Q: The target is F-box and leucine-rich repeat protein 17 from Actinopteri.

Target sequence: FSCNACVEIIAKEGRSLKELYLVSCKITDHALIAIGQYSSSIETVDAGWCKEITDQGATQIARSSKSLRYLGLMRCDKVNEETVERLVLQYPHIVFSTVMQDCKRTLERAYQMGWSPNTSTAS

Starting minibinder: GKEQIIEMWKIALNSMGFEDMSPSRLKKDIFKLIKLMGLSGLSAQEIYNMLVDVFPDNREIFKKIFEEYLNQ

A model of the two together, with the target as the first chain:
Amino acid sequence: FSCNACVEIIAKEGRSLKELYLVSCKITDHALIAIGQYSSSIETVDAGWCKEITDQGATQIARSSKSLRYLGLMRCDKVNEETVERLVLQYPHIVFSTVMQDCKRTLERAYQMGWSPNTSTAS
Amino acid sequence: GKEQIIEMWKIALNSMGFEDMSPSRLKKDIFKLIKLMGLSGLSAQEIYNMLVDVFPDNREIFKKIFEEYLNQ
């Protein structure tokens, strides 16, 4: 009995499934691929601390899901930040959550509200 | 302000679970975090203090990583 098989069943049969929280689950890329292939309604997937997820799983769900708006990848140690940076550019409708991406978004929001980092200024 | 930025970083750091990360991956990630946190206006000392505050059991590893970062 594997977490991949459970996720696949949920993706196939969850006609109104919008959110799936898989934090620290024993899943692989197969689970993410199944969600992208079978769920037409999924908007939020959190796969944080799923240590077997790789660049391939993250890329494939982003490519195949038309409804996905959020993908959590905290501490998916086999997903390279460089790959996530490319996915952010390719799929601007999807929020990818890593430490670096979450912090970049917060810093950008602070700049938009007029906050500036302390820079050397003439005194 | 800066207190809000520090709190944002602490929330993000608490979610990472650095204590079970390999030393080589930890160094790579911390080097990137130091650069990003520095863009938010934090000094190297403030960043170090924050990391140790959130993960006190990793103090020695962070000390070595910061020494290496500052010596490059």

A: All structures and outcomes here are computed rather than measured, and each verdict on binding is a prediction from the score of a modelled interface.

Q: What happens when the binder takes W9M and D20M?

A: The variant comes out far ahead in the prediction and becomes the template. In the binder's first helix, W9 rests against target C103, whereas M9 also reaches T106 and L107. Flexible methionine may follow this helical surface better than a rigid ring. In the binder's loop, D20 only grazes target R75, while M20 makes a backbone hydrogen bond to it. Elsewhere, binder K32 gains target E81, binder L36 gains target L107, and binder S40 replaces L39 in hydrogen bonding to target Y111. Neither change can take the credit alone.

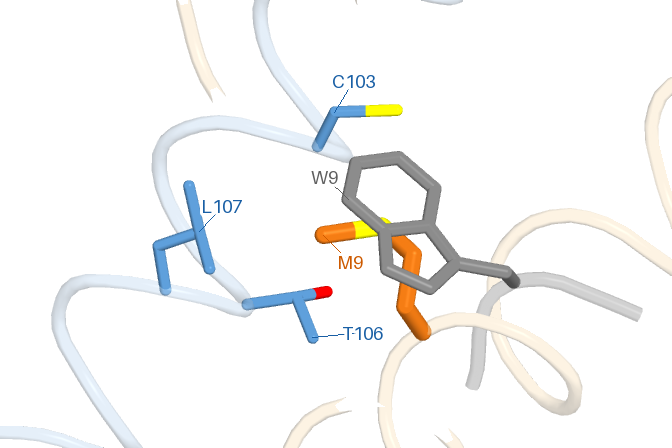
W9M beside target C103, T106 and L107, with the old side chain gray, the new one orange and target residues blue. Throughout, dashed lines are the polar contacts of just the one model drawn; only those that persist from model to model count as bonds in the text.

Q: What about M9H with G17E?

A: This is a far poorer predicted binder, with no reliable placement on the target. Polar histidine may suit target C103, T106 and L107 less well than methionine. Binder G17 makes a backbone hydrogen bond to target R75, and glutamate could restrict the loop shape that allows it.

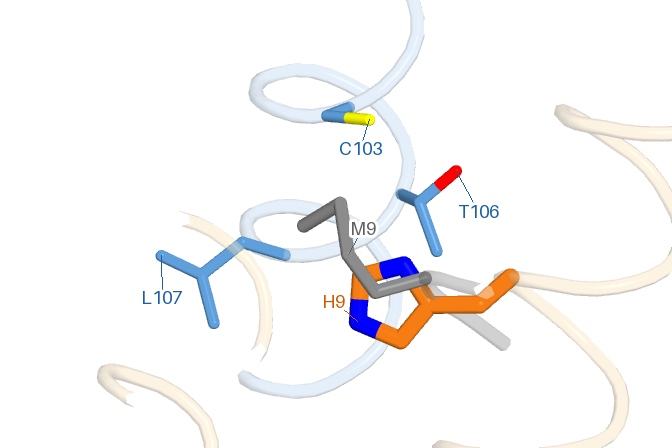
M9H with target C103, T106 and L107.

Q: How does L33I fare?

A: It is far inferior by the score. In the template's second helix, L33 lies against target M100 and C103, but the variant has no dependable bound structure. Isoleucine is just as greasy, so its branching next to the backbone may be what spoils the fit.

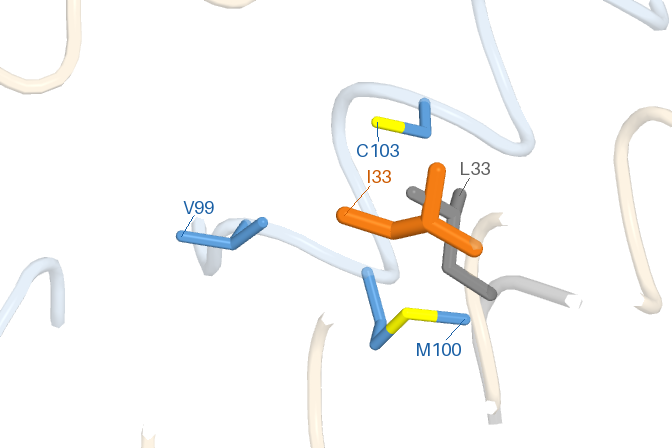
L33I near target V99, M100 and C103.

Q: And K28E?

A: It falls far behind in the prediction, and its position on the target is uncertain. Binder K28, in the second helix, only brushes target N80, so contacts explain little. A new negative charge might be repelled by nearby target E82.

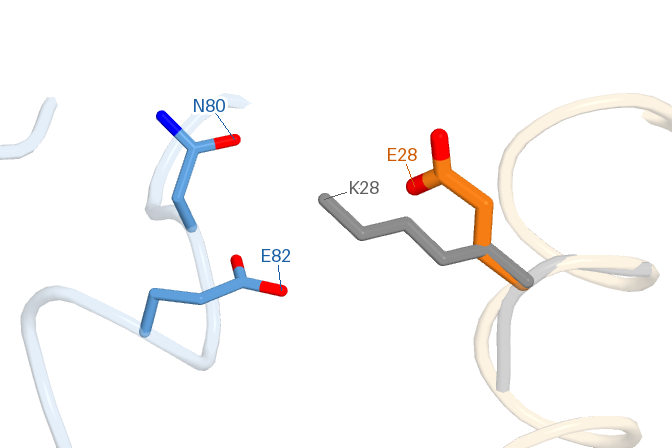
K28E near target N80 and E82, with the variant laid onto the template's pose.

Q: What do K32F and L36N do together?

A: They give a much poorer predicted binder that finds no convincing pose. Binder K32 forms a salt bridge with target E82 and touches E81 and M100, while binder L36 covers target M100, C103, K104 and L107. Phenylalanine removes the charge and asparagine makes a nonpolar site polar, so either could be responsible.

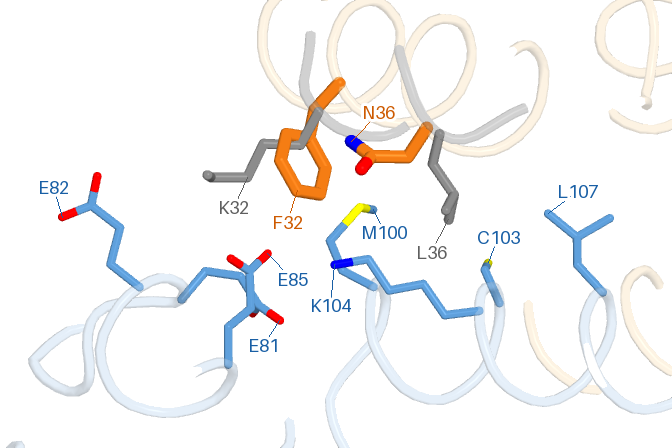
K32F and L36N among target E81, E82, E85, M100, C103, K104 and L107.

Q: How about I5Y with G41S?

A: The pair is inferior by the score. Binder Y5 keeps isoleucine's contacts with target W115 and P117 and adds a hydrogen bond to the P117 backbone. Binder G41 skims target P117 and N118, while S41 has no lasting partner. The pose also shifts: binder M8 trades target R109 and A110 for L107, binder M9 loses target C103, and binder R25 gains a salt bridge to target D77. The disturbed first helix may outweigh the new bonds.

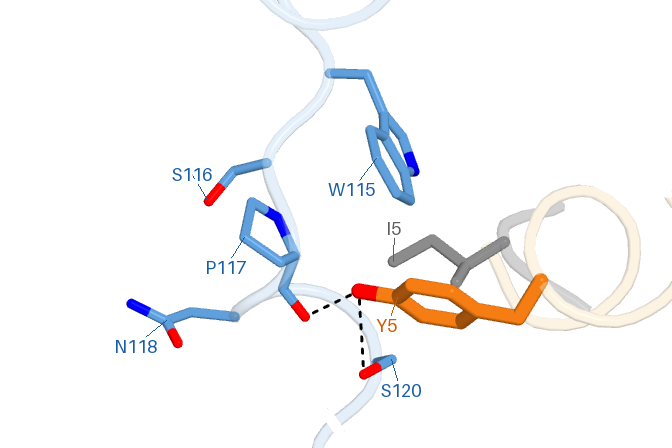
I5Y with target W115, S116, P117, N118 and S120, with the old binder laid onto the new pose.

Q: What does S22K do?

A: It comes out about level in the prediction, so the template stays. Binder S22, in the loop, hardly reaches target D77, and K22 holds no steady contact, which may explain the tolerance. Binder L36 loses target M100 and binder S40 loses target P117, at no evident cost.

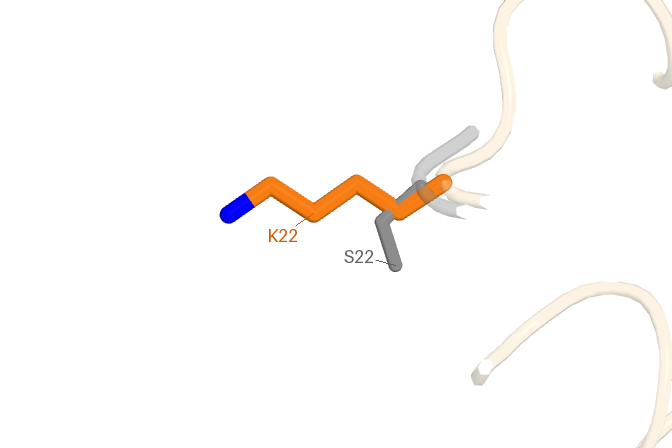
S22K, with no target residue close enough to be drawn.

Q: And M9A with R25L?

A: By the score this variant is far inferior, and its binding mode is unresolved. Alanine is probably too short to replace binder M9 against target C103, T106 and L107. Binder R25, in the second helix, lies on target D77 and hydrogen bonds to the backbone of D77 and V79, which a leucine side chain cannot do. Either loss could matter.

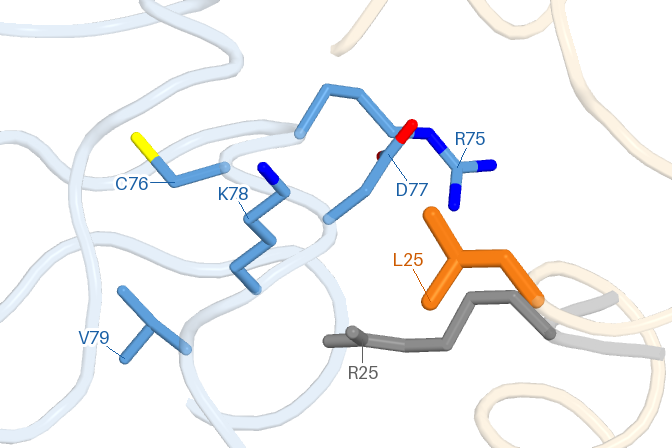
R25L beside target R75, C76, D77, K78 and V79.

Q: What comes of D29E?

A: The prediction puts it far behind, without a trustworthy pose. Binder D29, in the second helix, makes only glancing contact with target V99 and M100, so the cause is unclear. The longer side chain might bring its charge too near target E81.

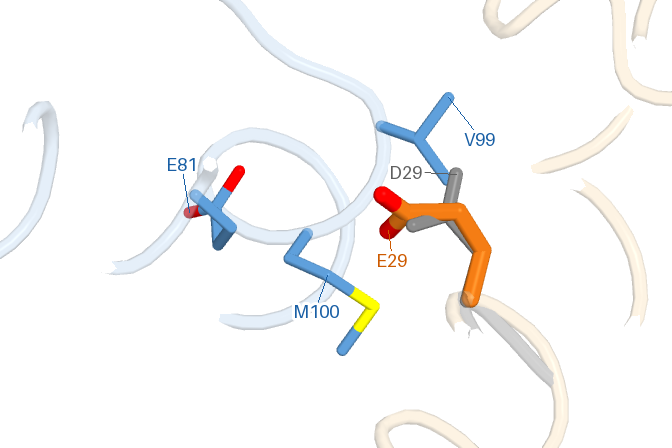
D29E near target E81, V99 and M100, with the variant overlaid on the template's pose.

Q: How does L33V compare?

A: It is a far poorer predicted binder and cannot be placed with confidence. Valine is shorter than leucine and, like isoleucine, branches next to the backbone. Together the two results suggest that target M100 and C103 favor leucine's particular shape.

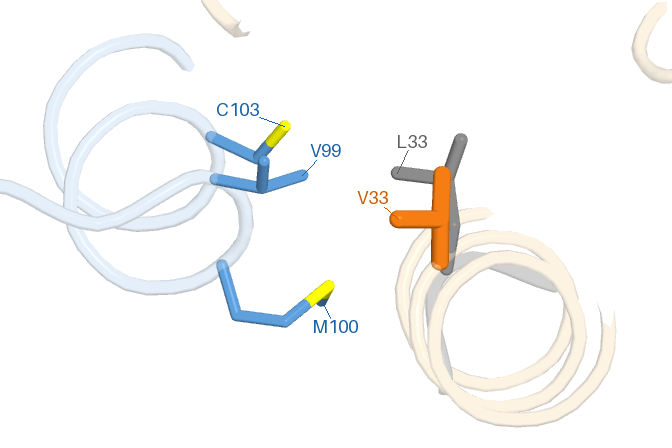
L33V near target V99, M100 and C103, with the variant laid onto the template's pose.

Q: What about L13V with L36W?

A: The variant is far inferior by the score, with no settled pose. Binder L13, in the first helix, only grazes target C103, whereas binder L36 fits against target M100, C103, K104 and L107. Tryptophan may be too bulky there, though valine could also unsettle the first helix.

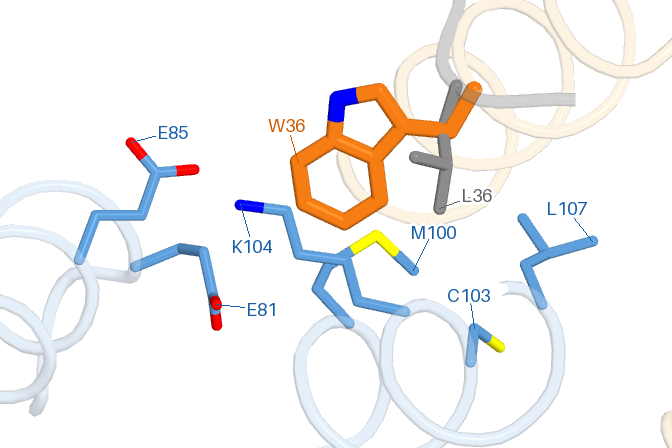
L36W among target E81, E85, M100, C103, K104 and L107.

Q: And S40A?

A: This is a better predicted binder and becomes the template. At the end of the binder's second helix, S40 hydrogen bonds to target Y111 and touches P117, while A40 rests on target L107 instead. Alanine favors helices and suits a leucine neighbor, which may be worth more than the hydrogen bond.

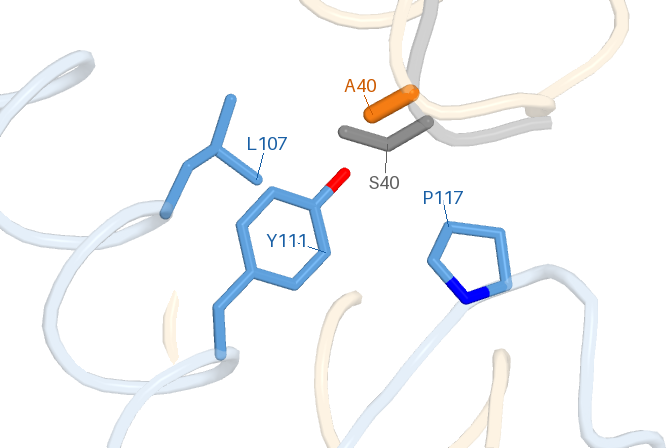
S40A with target L107, Y111 and P117.

Q: What happens with M16Y and R25Q?

A: They come out far behind in the prediction, leaving no reliable complex. Binder M16, in the first helix, nestles against target M74 and V99 and makes a backbone hydrogen bond to R75. A rigid tyrosine may not fit there. Glutamine, shorter and uncharged, may also miss binder R25's bonds to the target backbone at D77 and V79.

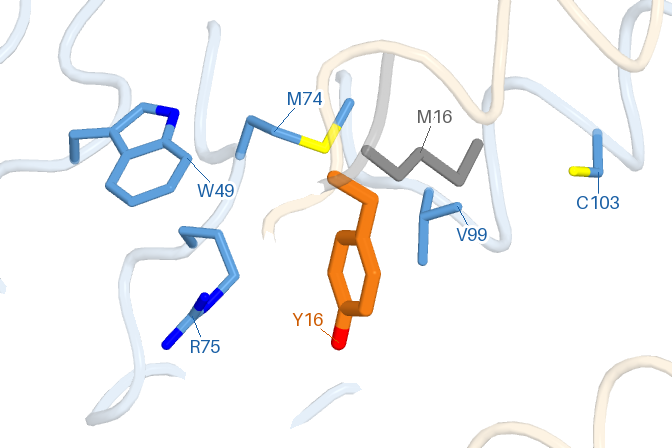
M16Y among target W49, M74, R75, V99 and C103.

Q: How do Q4E and L33I fare together?

A: The pair is far inferior by the score, and its placement is doubtful. In the template, Q4 touches target W115, and binder L33 meets target M100 and C103. L33I alone does similar harm on the earlier template, so this says little about Q4E.

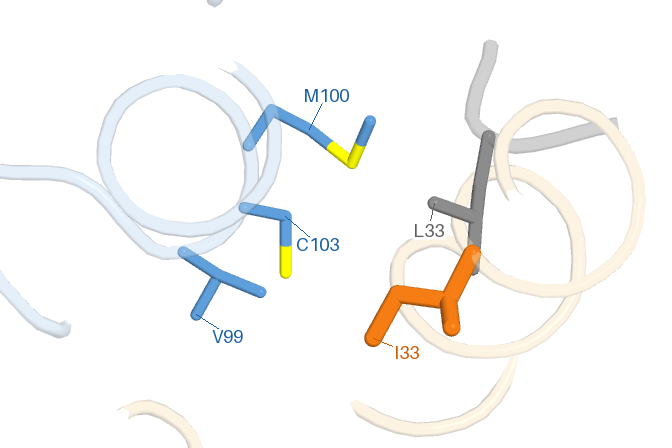
L33I beside target V99, M100 and C103.

Q: What about G17L with L36V?

A: The result is a much poorer predicted binder with no clear pose. Leucine may distort the binder loop where G17 bonds to target R75, and valine may not span target M100, C103, K104 and L107 as binder L36 does. The two effects cannot be separated.

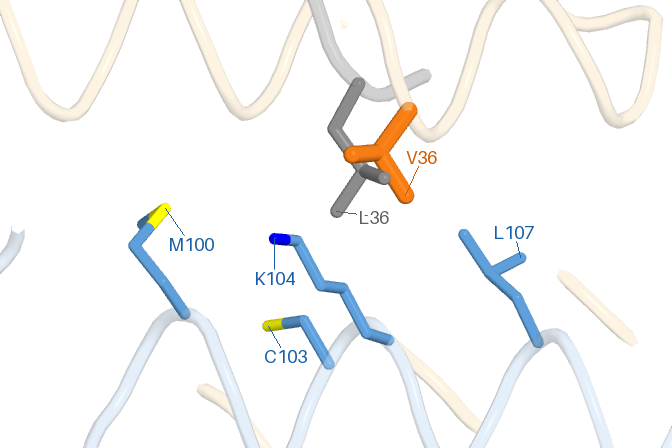
L36V with target M100, C103, K104 and L107.

Q: What does I5V do?

A: It is about equal by the score and is not kept. Binder I5 touches target W115, S116 and P117, while the smaller V5 retains only W115. Binder K2 also loses target P117, and binder Q4 and M8 lose target W115, suggesting that these outlying contacts contribute little.

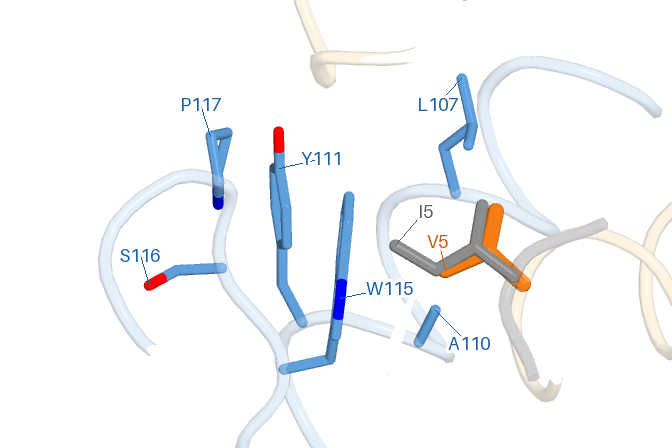
I5V near target L107, A110, Y111, W115, S116 and P117.

Q: How about K32R?

A: It comes out ahead in the prediction and is the new template. Like lysine, binder R32 lies against target E81 and M100 and forms a salt bridge with E82. The unchanged partners do not explain the gain, though arginine's broader charged group may pair better with glutamate.

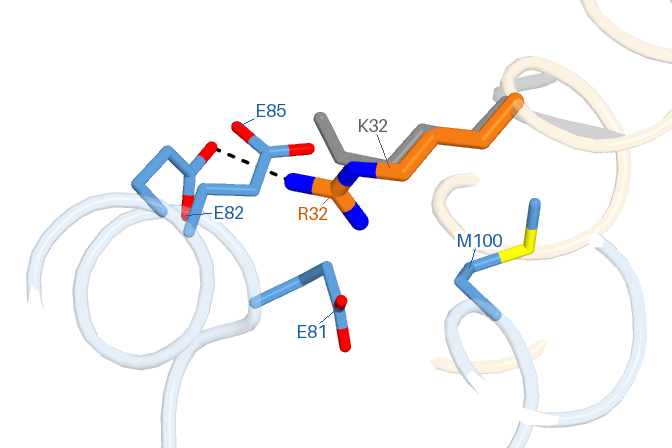
K32R with target E81, E82, E85 and M100.

Q: And I5F?

A: It is far inferior by the score. Binder I5 touches only target W115 in this template, while F5 also reaches T106, L107 and A110. Binder M8 gains target T106 as binder A12 loses it. The added contacts do not account for the drop, but the ring might wedge the first helix out of its preferred fit.

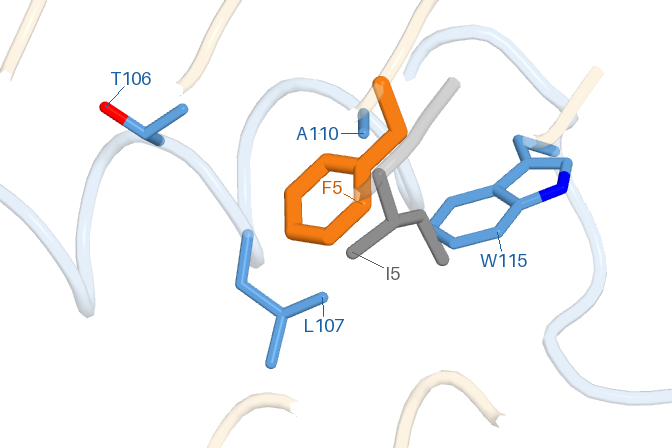
I5F against target T106, L107, A110 and W115.

Q: What comes of Q4M with A40V?

A: The variant is superior by the score and becomes the template. Binder M4 meets target M113, where Q4 lies on target W115, and binder V40 keeps alanine's contact with target L107. Binder I5 gains target A110, while binder M20 loses target W49. Both changes offer more nonpolar surface to nonpolar partners, so either may supply the benefit.

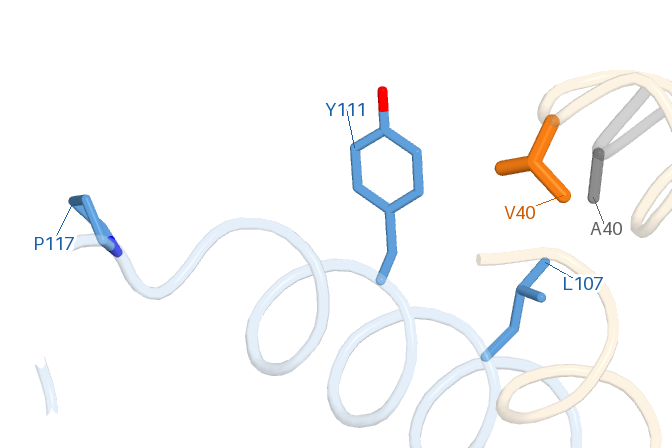
A40V with target L107, Y111 and P117.

Q: Which design is best overall?

A: The current template, carrying Q4M, W9M, D20M, K32R and S40V by way of alanine. It is a far better predicted binder than the start, and its interface is modelled with confidence.

Final sequence: GKEMIIEMMKIALNSMGFEMMSPSRLKKDIFRLIKLMGLVGLSAQEIYNMLVDVFPDNREIFKKIFEEYLNQ

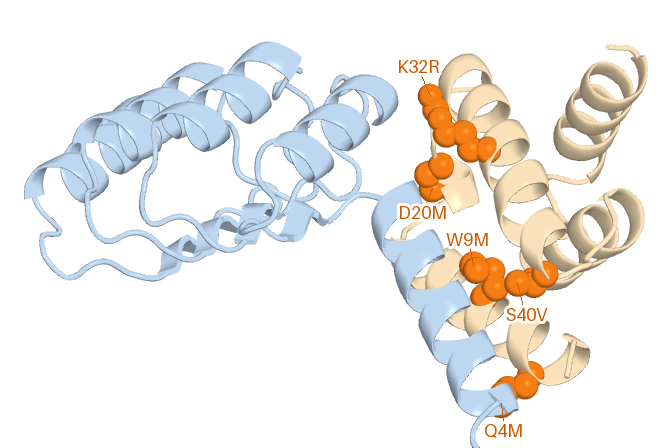
The final complex, with the target pale blue, the binder pale orange and side chains that differ from the start as orange spheres.

Q: What does this target want from a binder?

A: The predictions favor a nonpolar, largely aliphatic face against the target helix running from V99 to M113. The binder's first helix supplies flexible methionines at 4, 8, 9 and 16, with isoleucine or valine at 5. Its second supplies L33, L36 and a small nonpolar residue at 40. Polar anchors border that face: binder G17 bonds through the backbone to target R75, binder R25 to the target backbone at D77 and V79, and binder R32 to target E82.

Single changes give the firmest guidance, favoring leucine at binder position 33, arginine over lysine at 32 and alanine over serine at 40. They argue against isoleucine or valine at 33, glutamate at 28 or 29, and phenylalanine at 5. With less certainty, since the changes come in pairs, the predictions also disfavor tyrosine at 5, histidine or alanine at 9, and replacing binder M16, G17, R25 or L36.